# Fitting an antibody to a mixed surface on flavin reductase

This site on flavin reductase from Micromonospora mixes aromatic and aliphatic side chains with small hydroxyls and charges of both signs. A binder has to cover the nonpolar surface without leaving polar groups buried and unpaired. Here the binder is an antibody Fv, numbered sequentially along each chain. All structures and binding effects below are computed, not measured.

Target sequence: MTDGAERPGVRADEHAPTTPGWNCGSCGEEWPCATKRGRLLAEYGGDRAMLSVYLGSCLAAATEDLRTAPVMSLQDRFIGWIPRRR

Starting Fv: VH: EVQLQESGPGLVKPSETLSLTCTVSGDIDSIQYLNWIRQPPGRALEWMGYIMDFGIKAYSLSLRSRITISRDTSKNQYSLRLSSVTAADTAMYYCALLDFKPPNKDYWGQGTTVTVSS VL: DIVLTQSPSSLSASVGDRVTITCRASESLSWYDYSFLHWFQQKPGKAPKLLIYLQDILPSGVPSRFSGSGSGTDFTLTISSLQPEDFATYYCQQVFILPPTFGQGTKLEIK

Each candidate is compared with the parent, the best design so far.

## The heavy-chain loops and their light-chain partners

Do heavy-chain F54->M and G55->R, with light-chain Y34->M, improve binding?

Prediction: No, a large regression. In the parent, heavy-chain F54 nestles among target P17, W22, W31 and C58, heavy-chain G55 makes no lasting contact, and light-chain Y34 meets target S52. Losing two rings may cost useful surface, but the candidate cannot be placed reliably.

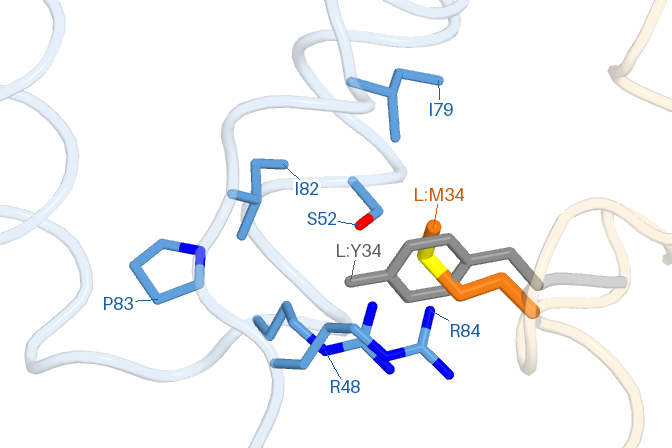
Light-chain Y34->M near target R48, S52 and I79, with the old side chain gray, the new one orange and target residues blue. Here and below, any dashes link polar atoms that lie close in one sampled model; the description keeps to bonds found in a majority of the models.

What happens to affinity when heavy-chain F54->Y and K101->S are introduced?

Prediction: Affinity falls. Tyrosine adds a hydroxyl in a largely nonpolar patch, while serine cannot reproduce the lysine's salt bridge to target E43. Either could be responsible, and the new geometry is uncertain.

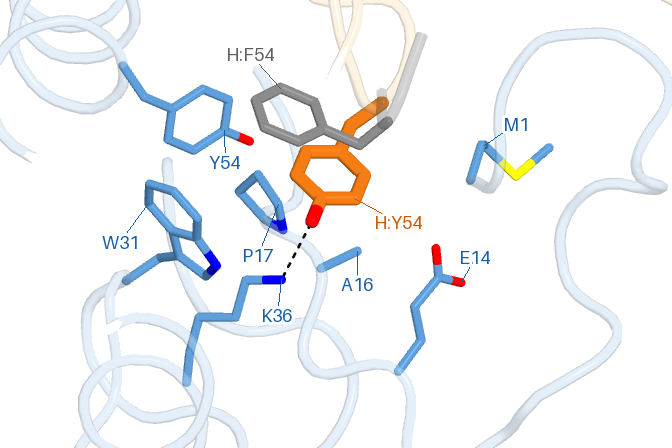
Heavy-chain F54->Y beside target P17, W31 and K36.

Does the heavy-chain D99->E and F100->D candidate gain or lose affinity?

Prediction: Neither; affinity is about unchanged. Both original CDR-H3 residues only graze target M50, and neither replacement holds a contact, so little seems to be at stake. The parent stays.

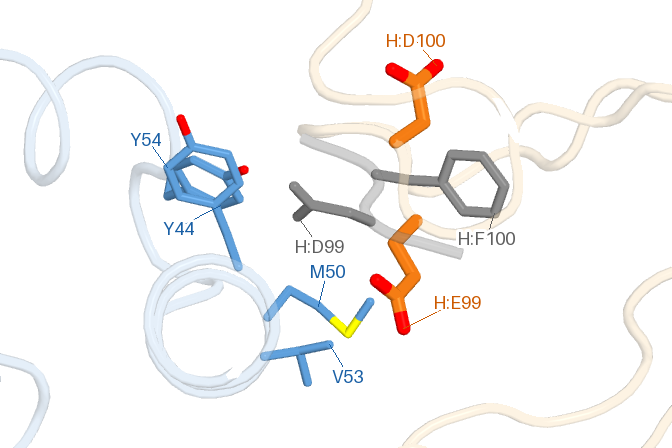
Heavy-chain D99->E and F100->D with target Y44, M50, V53 and Y54.

Does binding get worse or better with heavy-chain D53->E and G55->N?

Prediction: Most likely neither. The longer acid in CDR-H2 keeps the hydrogen bond to target Y54, suggesting some latitude in reach. Asparagine, like the glycine before it, finds no regular partner.

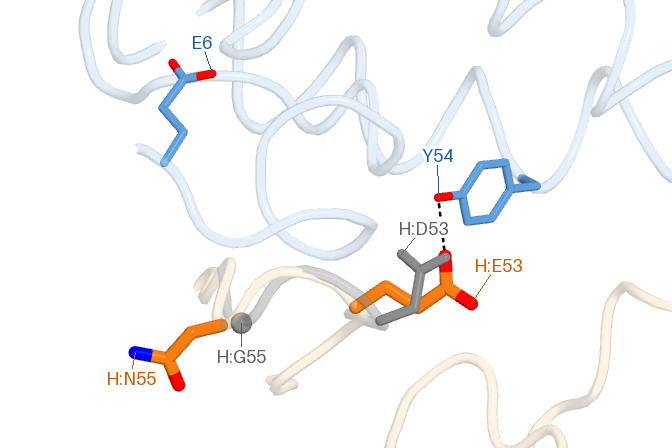
Heavy-chain D53->E and G55->N with target E6 and Y54.

Suppose heavy-chain Y33->F and light-chain Y32->F are present. Is this a poorer binder?

Prediction: No, about as good as before. Heavy-chain F33 still meets target Y54 and adds target S57 and C58. Light-chain position 32 trades a hydrogen bond to target D76 for contact with target R84, so ring packing may offset the loss.

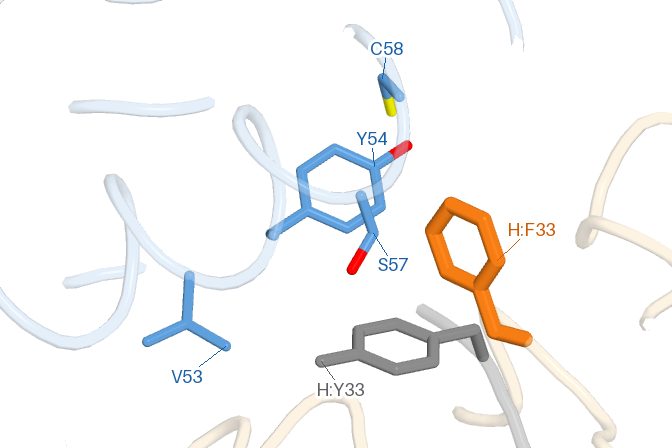
Heavy-chain Y33->F beside target V53, Y54, S57 and C58.

## The light-chain framework and flanking contacts

Do heavy-chain K101->V and light-chain Y53->D represent an improvement?

Prediction: No, a severe regression. Valine removes the charge that pairs with target E43, and aspartate replaces a framework ring lying against target M50. Both losses could matter, though no dependable arrangement emerges to separate them.

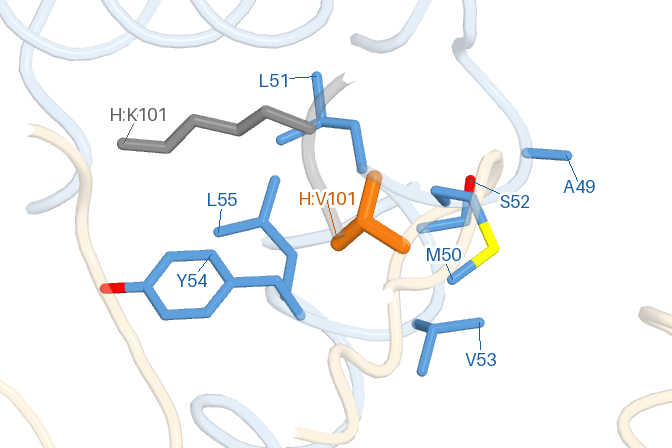
Heavy-chain K101->V, overlaid on the parent's pose, with target A49 through L55.

How does affinity respond to heavy-chain I56->D and light-chain Y53->F?

Prediction: It falls. Isoleucine rests against target T19 and W22, whereas aspartate engages neither, and heavy-chain F54 loses target W31. The light-chain ring keeps target M50, making the lost nonpolar contact in CDR-H2 the likelier cause.

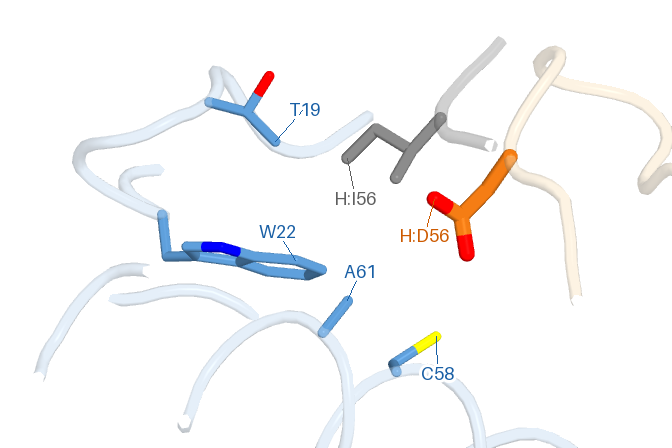
Heavy-chain I56->D near target T19, W22, C58 and A61.

Is affinity gained or lost with light-chain Y32->N and Y34->K?

Prediction: It is lost, by a wide margin. In the parent's CDR-L1, Y32 hydrogen-bonds to target D76 and Y34 covers target S52. Removing both rings and adding positive charge near target arginines may be unfavorable, but the candidate's placement is unresolved.

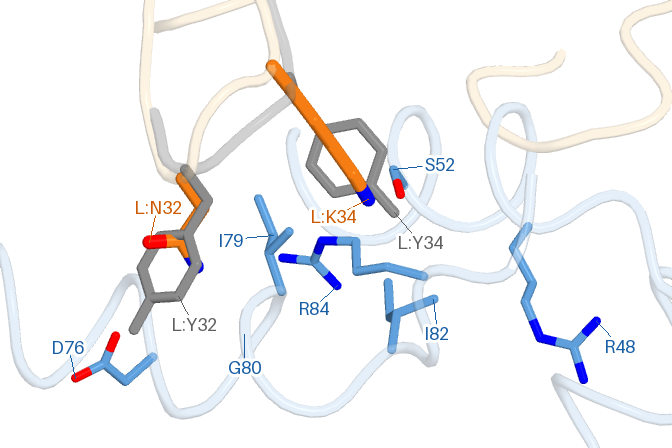
Light-chain Y32->N and Y34->K, overlaid on the parent's pose, with target R48, S52, D76 and R84.

Is binding worse or better with light-chain D33->V and L98->F?

Prediction: Most likely neither. Valine gives up the salt bridge to target R84, while phenylalanine inherits leucine's contact with target A60. A new hydrogen bond from heavy-chain Q32 to target Y44 may compensate.

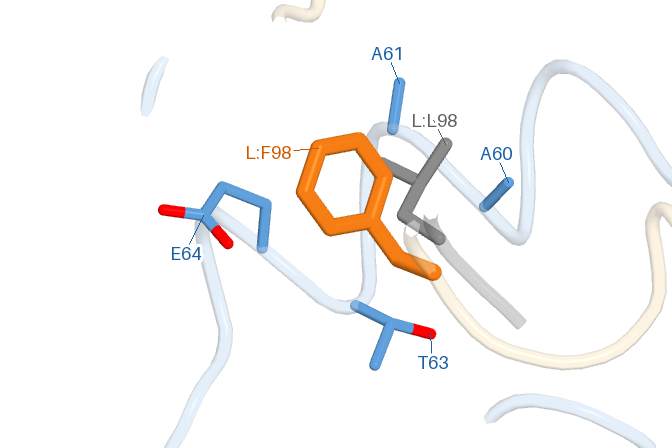
Light-chain L98->F near target A60, A61 and E64, with the parent overlaid on the new pose.

Suppose the binder carries heavy-chain D99->Q and light-chain L54->Y. Does it bind more poorly?

Prediction: Yes, more poorly. The aspartate only skims target Y44 and M50, while the CDR-L2 leucine fits against target A49 and V53. Tyrosine may be too bulky there, although the modelled complex is too uncertain to show this.

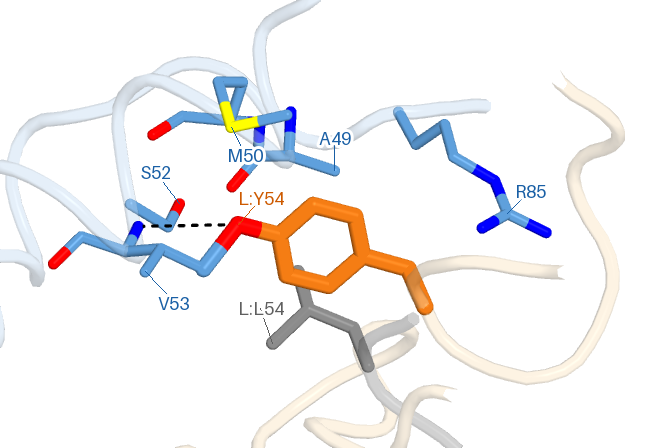
Light-chain L54->Y beside target A49, M50 and V53.

## CDR-L3 and the surrounding loops

Do light-chain F96->L and L98->H improve binding?

Prediction: Yes, an improvement, and this candidate becomes the parent. Neither new residue holds a target contact, and the old leucine's contact with target A60 disappears. Elsewhere, heavy-chain M52 gains target Y54, while light-chain W31 and F36 gain target S52 and A49, respectively. The benefit may come from an indirect adjustment of fit, and neither substitution can be credited alone.

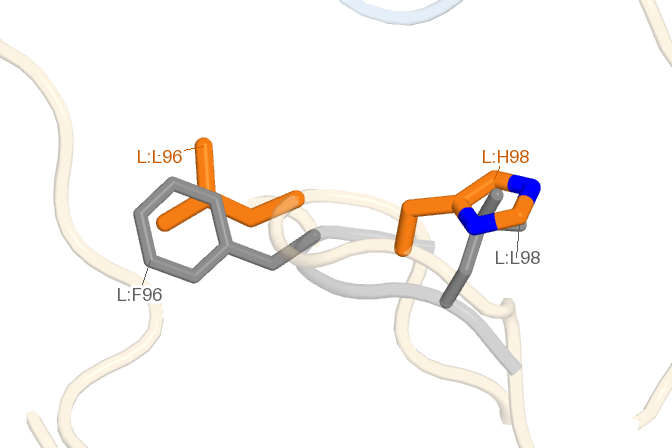
Light-chain F96->L and L98->H, with the earlier binder overlaid on the new pose and no target residue near enough to draw.

What happens to affinity with heavy-chain D53->N and light-chain Y32->I?

Prediction: Affinity holds steady, and the parent is kept. Its aspartate hydrogen-bonds to target Y54, and its tyrosine now bonds to target R84. The replacements merely brush those partners, suggesting that neither bond is essential.

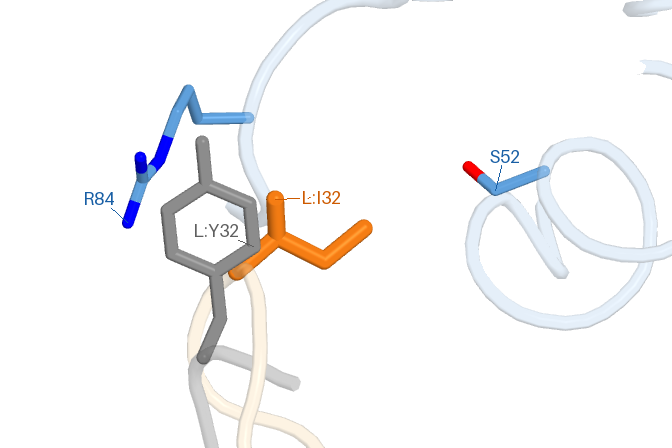
Light-chain Y32->I with target S52 and R84.

Does heavy-chain F100->L, together with light-chain I97->K and P100->W, gain or lose affinity?

Prediction: It gains a great deal, and all three substitutions pass into the new parent. Tryptophan reaches target V53, where proline offers no lasting contact. Heavy-chain Y33 also gains hydrogen bonds to target S57 and the backbone of target V53.

Leucine touches target M50 less than phenylalanine does, light-chain position 97 stays uninvolved, and heavy-chain F54 loses target W22 and C58. A broad indole covering a nonpolar valine, with new hydrogen bonds alongside, plausibly outweighs these losses, but no candidate isolates it.

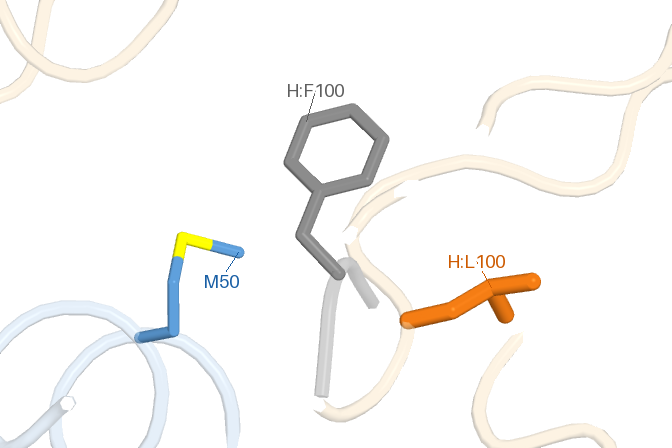
Heavy-chain F100->L beside target M50.

## CDR-H1 and CDR-L1

Does binding get worse or better with heavy-chain I31->R and light-chain W31->F?

Prediction: Worse, most likely. Unlike isoleucine, arginine reaches the target, pairing with its E43 and touching its Y54, but it also approaches positively charged target K36. Heavy-chain Q32 and Y33 lose their contact with target Y54. The smaller light-chain ring keeps target I79 but loses target S52. Repulsion and lost packing may outweigh the new salt bridge.

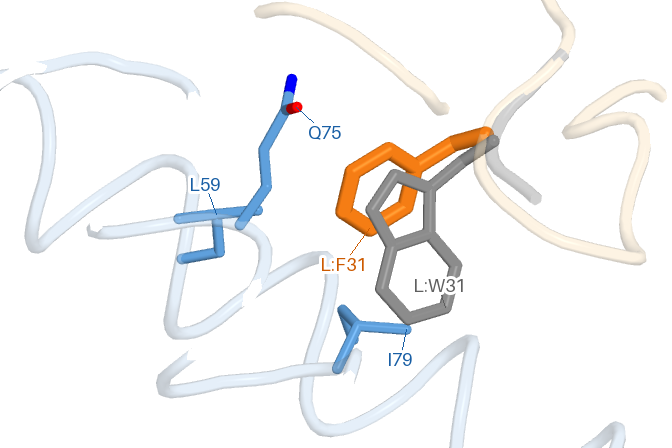
Light-chain W31->F near target L59, Q75 and I79, with the parent overlaid on the new pose.

Suppose light-chain Y32->N accompanies heavy-chain I31->R and light-chain W31->F. Is this a poorer binder than the parent?

Prediction: Yes, a poorer one. Asparagine preserves tyrosine's contact with target R84. Arginine again pairs with target E43 while close to target K36, and phenylalanine again lacks target S52, so the same liabilities appear to persist.

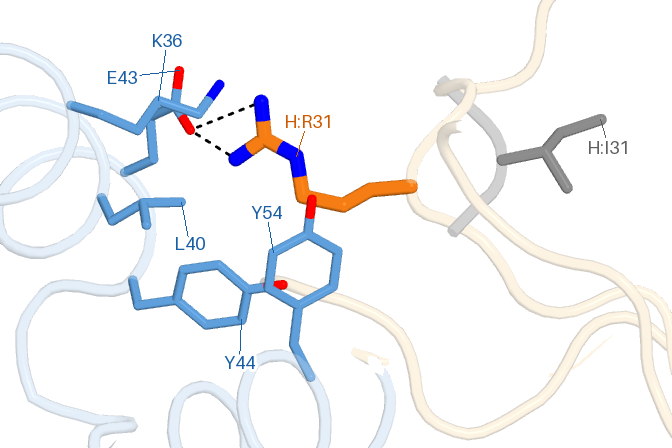
Heavy-chain I31->R among target K36, E43, Y44 and Y54, with the parent overlaid on the new pose.

## The whole interface

The best design carries heavy-chain F100->L and light-chain F96->L, I97->K, L98->H and P100->W. It is predicted to bind far better than the starting Fv, with moderate confidence in the modelled interface.

Final Fv: VH: EVQLQESGPGLVKPSETLSLTCTVSGDIDSIQYLNWIRQPPGRALEWMGYIMDFGIKAYSLSLRSRITISRDTSKNQYSLRLSSVTAADTAMYYCALLDLKPPNKDYWGQGTTVTVSS VL: DIVLTQSPSSLSASVGDRVTITCRASESLSWYDYSFLHWFQQKPGKAPKLLIYLQDILPSGVPSRFSGSGSGTDFTLTISSLQPEDFATYYCQQVLKHPWTFGQGTKLEIK

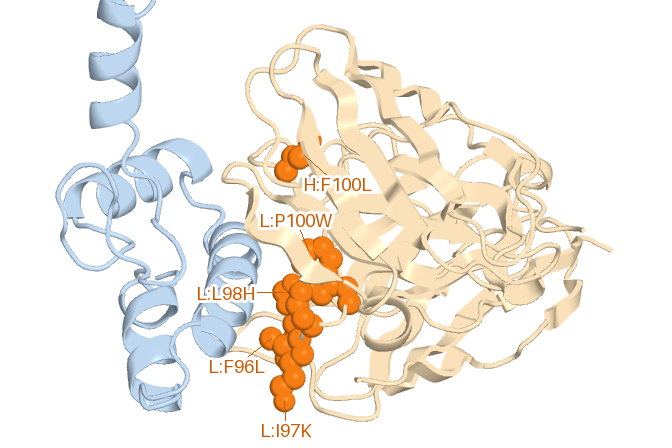
The final complex, with the target pale blue, the binder pale orange and side chains that differ from the start as orange spheres.

What does this target want from a binder?

The predictions favor nonpolar cover along the target helix from A49 to C58. Light-chain Y53 and L54 meet target M50, light-chain F36, V95 and W100 surround target V53, and heavy-chain Y33 and M52 lie against target Y54. Heavy-chain Y33 and Y50 add hydrogen bonds to target S57. The CDR-L3 substitutions are supported only in the combinations tried.

On the flanks, the predictions favor hydrophobic side chains at heavy-chain 54 and 56, lysine at heavy-chain 101 opposite target E43, tryptophan at light-chain 31 and tyrosine at light-chain 34. Heavy-chain 53 and light-chain 33 appear more forgiving.

The predictions argue against acids at heavy-chain 56 or light-chain 53, extra bulk at light-chain 54, and positive charge beside target K36. Each of these cautions is inferred from candidates carrying several substitutions.